The binder covered a stretch of β-sheet on AlgA, a bacterial alginate biosynthesis protein, where aliphatic and aromatic side chains lay among polar ones. The target sequence may represent just one domain.

Target: MDQNIEHKIYTRPWGTYQTLKISKTCQVKWIEVNPQSKLSLQKHKKRSEHWVIVKGHPLIIVDKMKKKFSENEHVFIPKEGVHRIENDTDQKVIIVEVQIGSYLGEDDIIRLEDVYGRS

Starting binder: GDEEDEDEEEEEEEEEEEEELEEEEEEEEKEFNKQMAELLEEAIQALRQFRKSMPKEDRKALDKAIKALEKIKRKYRERAAKNQ

Here is the predicted structure of the unmutated complex.
Amino acid sequence: MDQNIEHKIYTRPWGTYQTLKISKTCQVKWIEVNPQSKLSLQKHKKRSEHWVIVKGHPLIIVDKMKKKFSENEHVFIPKEGVHRIENDTDQKVIIVEVQIGSYLGEDDIIRLEDVYGRS
Amino acid sequence: GDEEDEDEEEEEEEEEEEEELEEEEEEEEKEFNKQMAELLEEAIQALRQFRKSMPKEDRKALDKAIKALEKIKRKYRERAAKNQ
Repeated sequence: MDQNIEHKIYTRPWGTYQTLKISKTCQVKWIEVNPQSKLSLQKHKKRSEHWVIVKGHPLIIVDKMKKKFSENEHVFIPKEGVHRIENDTDQKVIIVEVQIGSYLGEDDIIRLEDVYGRS
Repeated sequence: GDEEDEDEEEEEEEEEEEEELEEEEEEEEKEFNKQMAELLEEAIQALRQFRKSMPKEDRKALDKAIKALEKIKRKYRERAAKNQ
């Protein structure tokens, strides 16, 4: 229900994000993750996401996959895919996130803190 | 008679239904890949617009990310075209 405003910078404990484009079926985000920070483990039902690493070397989880990524690499996150990005380095991490789906509202996000990696 | 033709028609209808289902799945996959490529192109254009407002040093990193997205878009276009 709550949609992001294009070009507005949203601040979060882990960093910032900015929506560069939003339509019914596509949203493009520029996401910056502070050093020594991580986002909540989450999933969403109605969209998939493509991530491209612009800067830094994040640790990324998608379902059972957990690995470090380098600049210019791509990550696909399917619908219902449980995922998280972590920056355990001293350098800022930047990614481009392209969301594609039938519904892109922020209320489709289900946060699953400690569900994936702590069992 | 025509009663023998009824049995042959029933078998042909079953084969046609299977072919129609296979064609539907193929067309859905082709349309999915085509839509993905189109949406990635829209994302790339939005990034090119964003690029114009960036400091020069940040543009190089963004250009590399755009090239990565273009490769992904091209793969979707190739998948959409493979059944031609």

The 84-residue minibinder laid two helices on this surface. The first ran from the target's Ile100 across Val98, Val96 and Val28 to Leu20, Lys21 and Trp30, while the second covered target residues His50, Val52, Asn72 and His74. All structures and effects on binding were computed, not measured. Each variant was made from, and compared with, the best design up to that point, called the reference.

## Variant 1: L40I

The L40I variant had a predicted binding strength on par with the reference. Leu40, in the binder's first helix, only grazed the target's Val98, and isoleucine made no lasting contact. Moving the side chain's branch point apparently mattered little at so loose a contact, and leucine stayed.

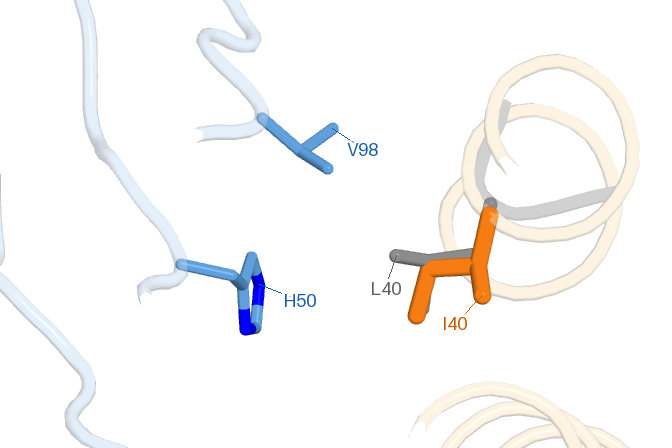
L40I near target His50 and Val98, with the old side chain in gray, the new one in orange and target residues in blue. Throughout, dashed lines are the polar contacts of just the one model drawn; the text counts only contacts that most of the models share.

## Variant 2: A46Y

The A46Y variant looked like a large step backward in predicted binding. The binder's Ala46, in the first helix, had rested against target Lys21; with tyrosine, the binder could not be placed reliably. A site suited to a methyl group may have had no room for a ring. Alanine was kept.

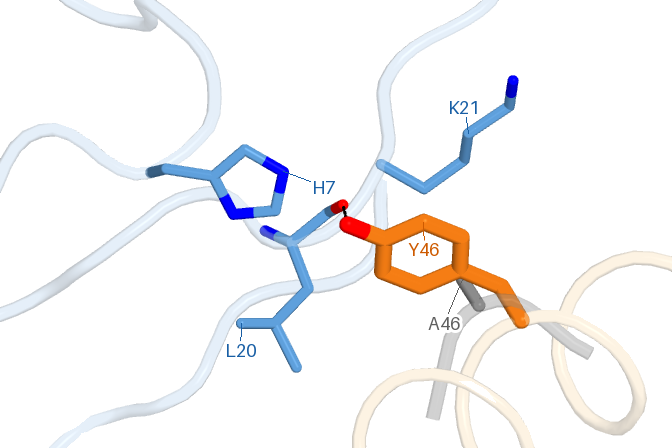
A46Y with target His7, Leu20 and Lys21.

## Variant 3: Y76F

The Y76F variant was predicted to bind far less strongly than the reference. Tyr76, in the binder's second helix, lay against target His50, and removing its hydroxyl left the pose uncertain. The hydroxyl may have suited this polar neighbor, but no hydrogen bond was seen, so the contacts did not explain the loss. Tyrosine remained.

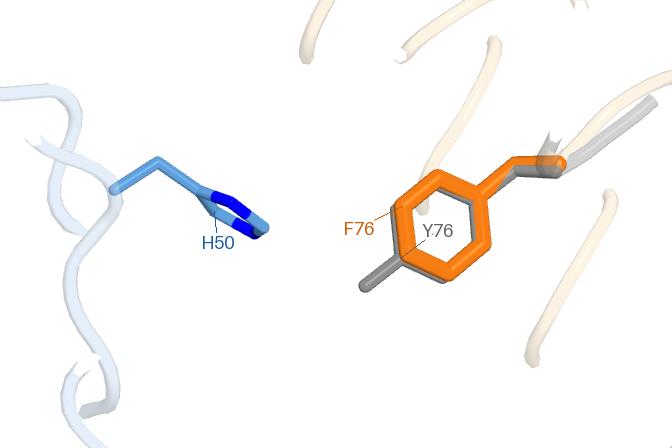
Y76F beside target His50, with the variant laid onto the earlier design's pose.

## Variant 4: F50Y

The F50Y variant was expected to show much weaker binding. Phe50, in the binder's first helix, nestled against target Leu20 and Trp30, whereas the tyrosine variant found no dependable pose. A hydroxyl on this nonpolar patch could have crowded it or lost contact with water without gaining a partner. The substitution was dropped.

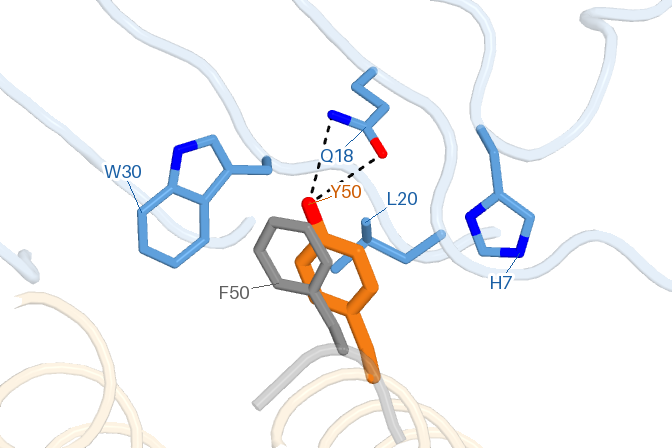
F50Y with target His7, Gln18, Leu20 and Trp30.

## Variant 5: A61R

Given A61R, predicted binding rose. Ala61, in the binder's second helix, had scarcely reached target Val54. Arginine lay against target Lys55 and formed a salt bridge with target Glu71. Its long stem and positive tip probably let it use a part of the surface that alanine was too short to reach. This variant became the reference.

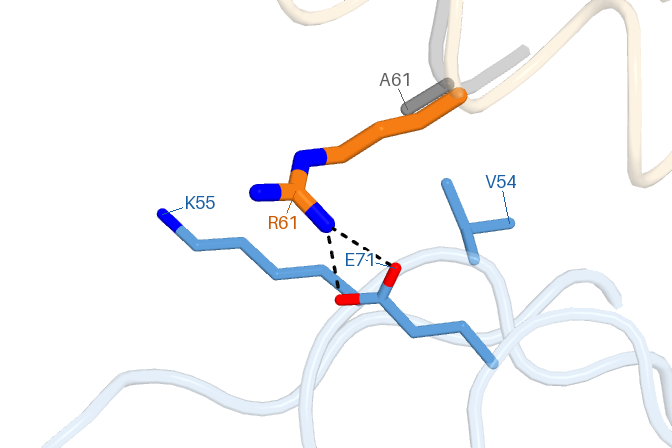
A61R with target Val54, Lys55 and Glu71.

## Variant 6: F50I

With F50I present, the binder's modelled hold loosened sharply. The phenyl ring had met target Leu20 and Trp30, but isoleucine gave no trustworthy placement. Since isoleucine is also hydrophobic, the result suggested that size and shape mattered here as well. Phenylalanine stayed.

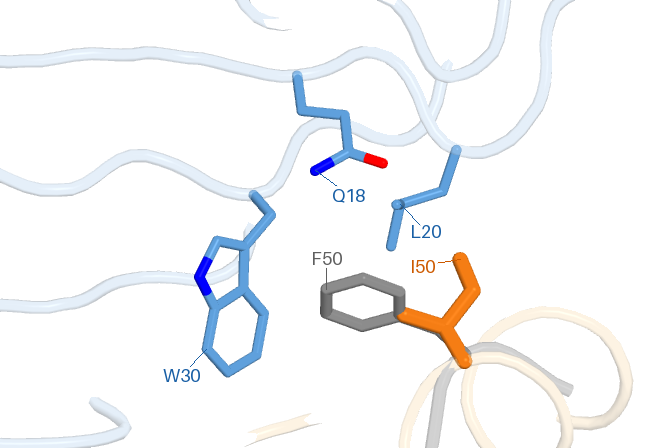
F50I near target Gln18, Leu20 and Trp30, with the variant laid onto the earlier design's pose.

## Variant 7: F50S

For the F50S variant, computed binding was far weaker than that of the reference, and the pose was again in doubt. Small, polar serine offers almost none of the nonpolar surface that the binder's Phe50 had presented to target Leu20 and Trp30. It was not adopted.

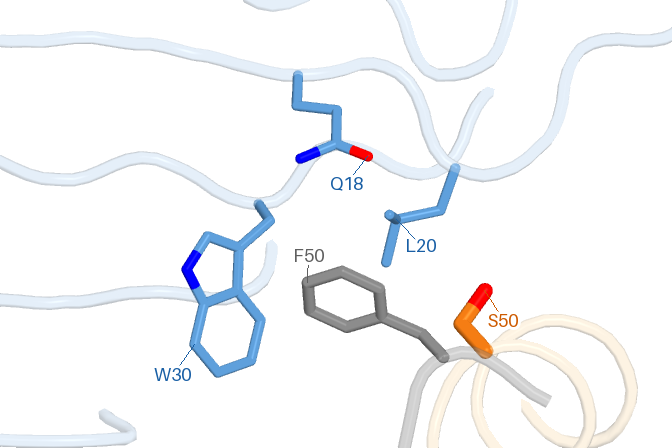
F50S with target Gln18, Leu20 and Trp30.

## Variant 8: L69A

The L69A variant looked like a major setback in the prediction. In the reference, Leu69 of the binder's second helix sat on target Val52 and Val98. Trimming it to alanine left no well-defined complex, plausibly because it opened a gap over these hydrophobic residues. Leucine was retained.

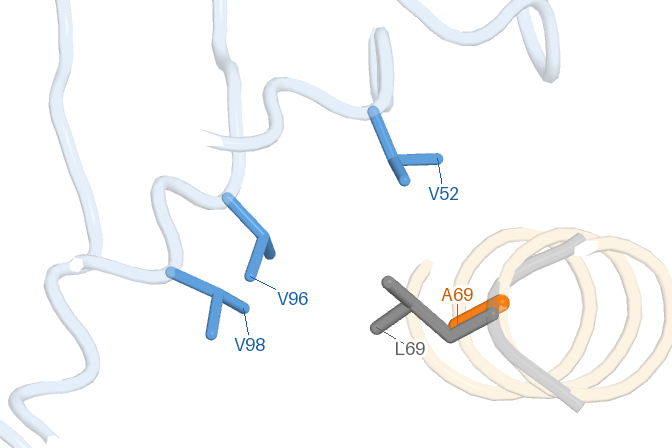
L69A with target Val52, Val96 and Val98.

## Variant 9: F50L

The F50L variant was computed to bind much less strongly than the reference. Leucine suits helices and is nonpolar, yet putting it in place of the binder's Phe50 made the pose unreliable. Target Leu20 and Trp30 seemed to favor the broad, flat face of a phenyl ring, which stayed.

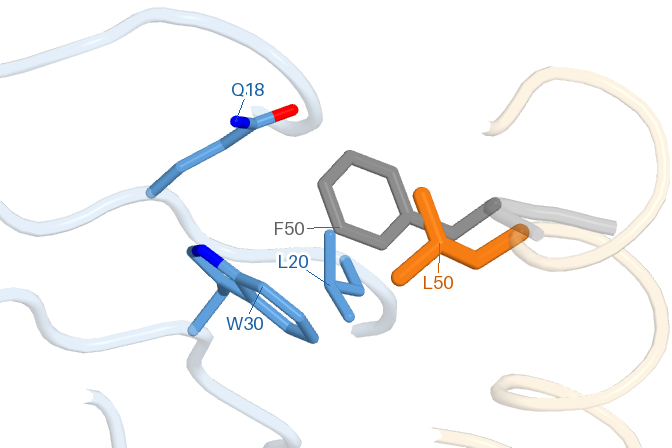
F50L with target Gln18, Leu20 and Trp30.

## Variant 10: L69F

The L69F variant was expected to bind more strongly than the reference. The binder's new phenylalanine kept leucine's contacts with target Val52 and Val98 and also reached Val96. Together with the alanine result, this suggested that leucine had left part of the valine patch uncovered. The variant, carrying A61R and L69F, became the reference.

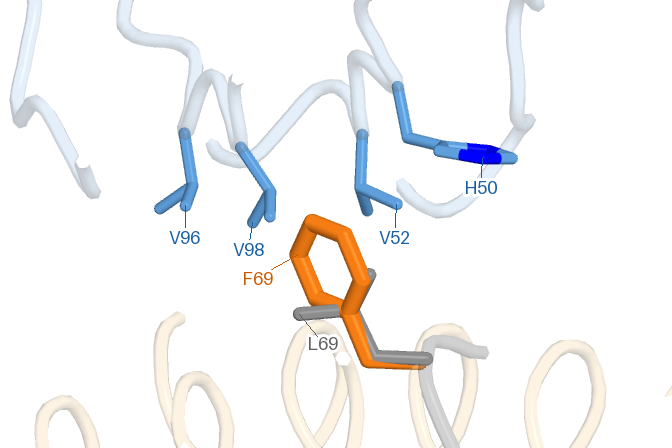
L69F with target His50, Val52, Val96 and Val98.

## Variant 11: E42R, A46V, F50Y and F69W

Given E42R, A46V, F50Y and F69W together, predicted binding dropped steeply, and no pose could be trusted. On the binder, the set reversed the charge at position 42, near target Lys21 and Ser23, added bulk at position 46 against Lys21, and enlarged the rings facing Trp30 and the valine patch. F50Y had been very unfavorable alone in an earlier background, so the other substitutions could not be judged separately. None was kept.

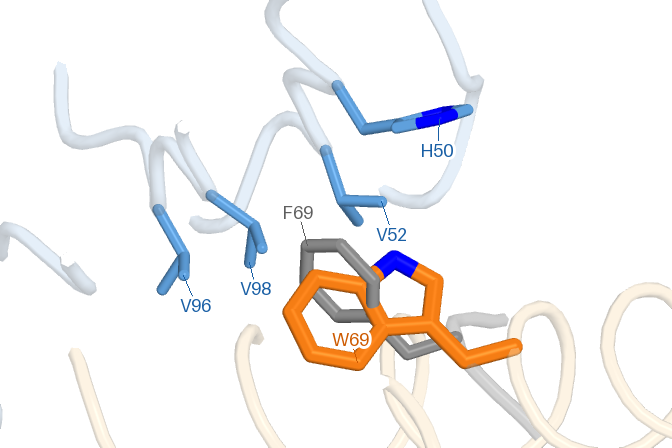
F69W near target His50, Val52, Val96 and Val98, with the variant laid onto the earlier design's pose.

## Variant 12: G1N

With G1N present, the binder's predicted hold stayed about level. Neither glycine nor asparagine at its amino terminus made a persistent contact with the target, consistent with a position outside the interface. The reference was unchanged.

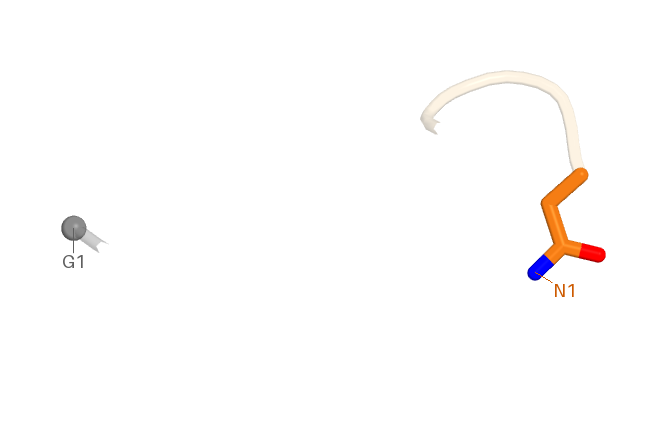
G1N, with the old binder laid onto the new pose and no target residue close enough to be drawn.

## Variant 13: M36H, L39G, Q45E and M54K

For the variant combining M36H, L39G, Q45E and M54K, modelled binding was stronger than that of the reference. In the binder's first helix, Met36 had leaned on target Ile100. Histidine kept that contact, added target Phe76 and hydrogen-bonded to target His50, as its ring can both pack and pair with polar groups.

Binder Gly39 gave up leucine's packing on Ile100 and only skimmed target Cys26, Val98 and Ile100. Position 45 made no stable contact before or after, and Lys54, in a binder loop, lost methionine's contact with target Trp30.

Elsewhere, binder Leu40 gained contact with target His50, and binder Glu42 hydrogen-bonded to target Ser23 and met Cys26, while binder Leu47 lost target Val28. The first helix may have settled differently, but no single substitution could be credited. All four entered the new reference.

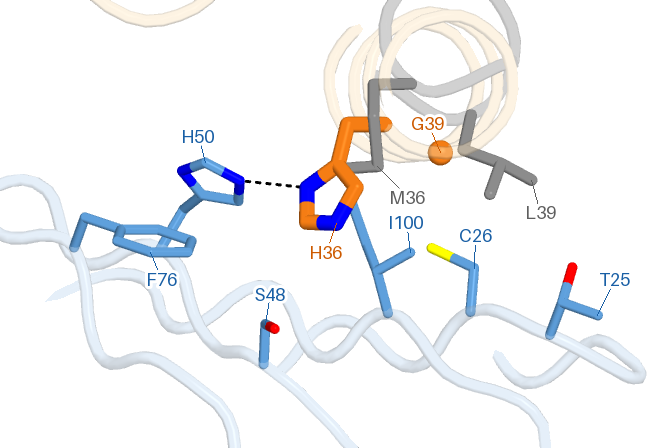
M36H and L39G with target Thr25, Cys26, Ser48, His50, Phe76 and Ile100.

## Variant 14: Q35E, A46D, R61L and F69L

The variant with Q35E, A46D, R61L and F69L looked like a step backward in computed binding. In the binder's first helix, Glu35 pressed on target Ile100, which glutamine had only brushed, and Asp46 added target Leu20 to the Lys21 contact. Binder Glu42 and Leu47 picked up target Lys21 and Val28, respectively, while binder Ala43 lost Val28.

In the second helix, Leu61 still met target Lys55 but lost arginine's salt bridge to Glu71, along with its packing and backbone hydrogen bond at Val54. Leu69 retained only target Val52. These losses agreed with the earlier single substitutions and probably outweighed the gains, though their shares were unknown. The set was discarded.

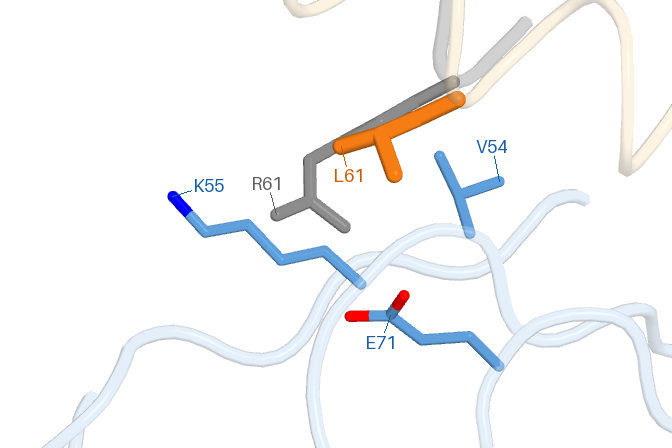
R61L with target Val54, Lys55 and Glu71.

## Variant 15: H36R

The H36R variant was predicted to bind less strongly than the reference. The binder's arginine kept the contacts with target Phe76 and Ile100 but hydrogen-bonded to Ser48 instead of His50. Binder Leu40 gained target Ile100, and binder Ala43 lost target Val28. The compact histidine ring appeared to fit better than a long, charged chain, and it stayed.

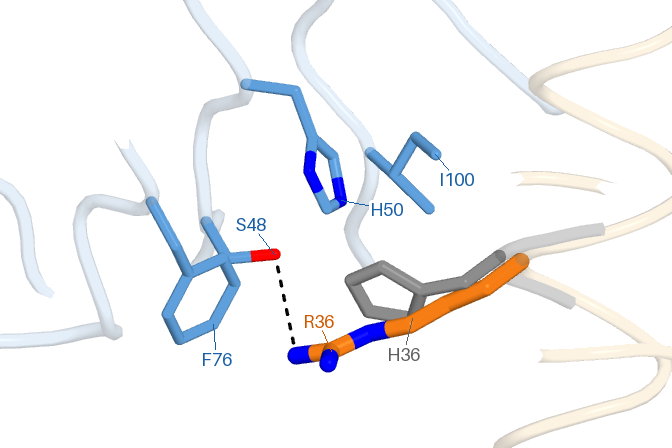
H36R with target Ser48, His50, Phe76 and Ile100.

## Variant 16: L40F, F50L, I72V and Y76R

The variant with L40F, F50L, I72V and Y76R was expected to show far weaker binding. Most partners persisted: binder Phe40 met target His50, Leu50 met target Leu20 and Trp30, and Val72 met target His74. Binder Arg76, however, made only glancing contact with target His50, where tyrosine had packed. Binder His36 gained a hydrogen bond to target Ser48.

Smaller side chains can touch the same neighbors while covering less of them. F50L, already costly alone, was a likely contributor, but its part was not isolated here. None of these substitutions was carried forward.

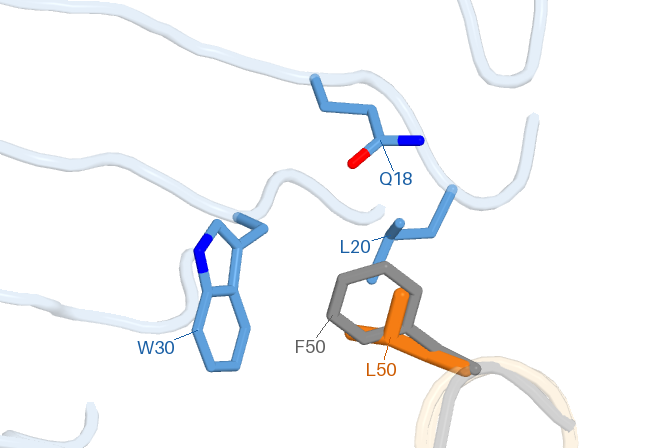
F50L with target Gln18, Leu20 and Trp30.

## Variant 17: L40M

Given L40M, predicted binding stayed roughly level. The binder's flexible methionine kept leucine's contact with target His50 and added Val98. Binder Glu45 also formed a salt bridge with target Lys21, and binder Ala46 reached target Val28. The contacts did not explain why these additions brought no clear gain. Leucine remained.

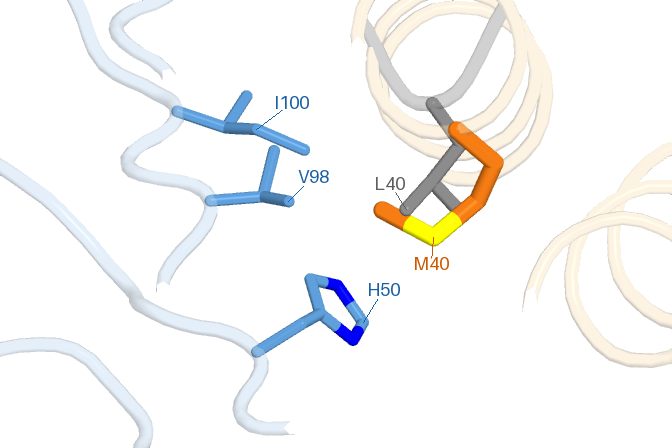
L40M with target His50, Val98 and Ile100.

## What the target favored

The best design was variant 13, carrying M36H, L39G, Q45E, M54K, A61R and L69F. Its predicted binding was far stronger than the starting binder's, and its interface was modelled with confidence.

Final binder: GDEEDEDEEEEEEEEEEEEELEEEEEEEEKEFNKQHAEGLEEAIEALRQFRKSKPKEDRKRLDKAIKAFEKIKRKYRERAAKNQ

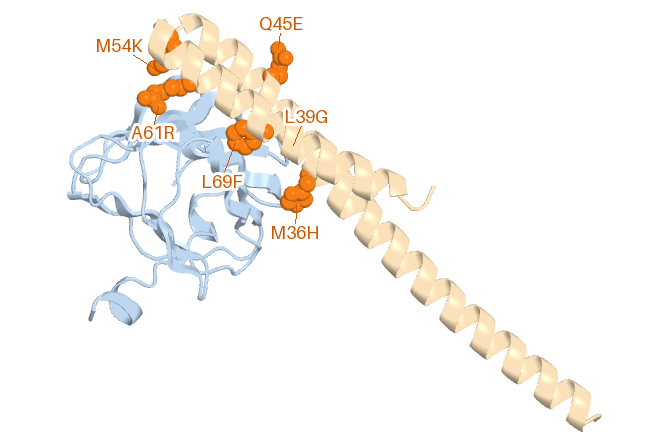
The whole final complex, with the target in pale blue, the binder in pale orange and side chains that differ from the start as orange spheres.

The predictions favored phenylalanine at binder position 50, against target Leu20 and Trp30, and at position 69, across target Val52, Val96 and Val98. Around these hydrophobic anchors, they favored binder Arg61 reaching target Glu71 and the Val54 backbone, and binder Tyr76 against target His50. At position 36, a histidine hydrogen-bonded to target His50 was preferred to arginine, although its advantage over methionine was never isolated.

Binder position 46, facing target Lys21, did better with alanine than with a bulky tyrosine. Position 40 tolerated leucine, isoleucine or methionine in the backgrounds tried. The computed results argued chiefly against replacing Phe50, even with tyrosine or leucine, shrinking the side chain at position 69, and removing the hydroxyl of Tyr76.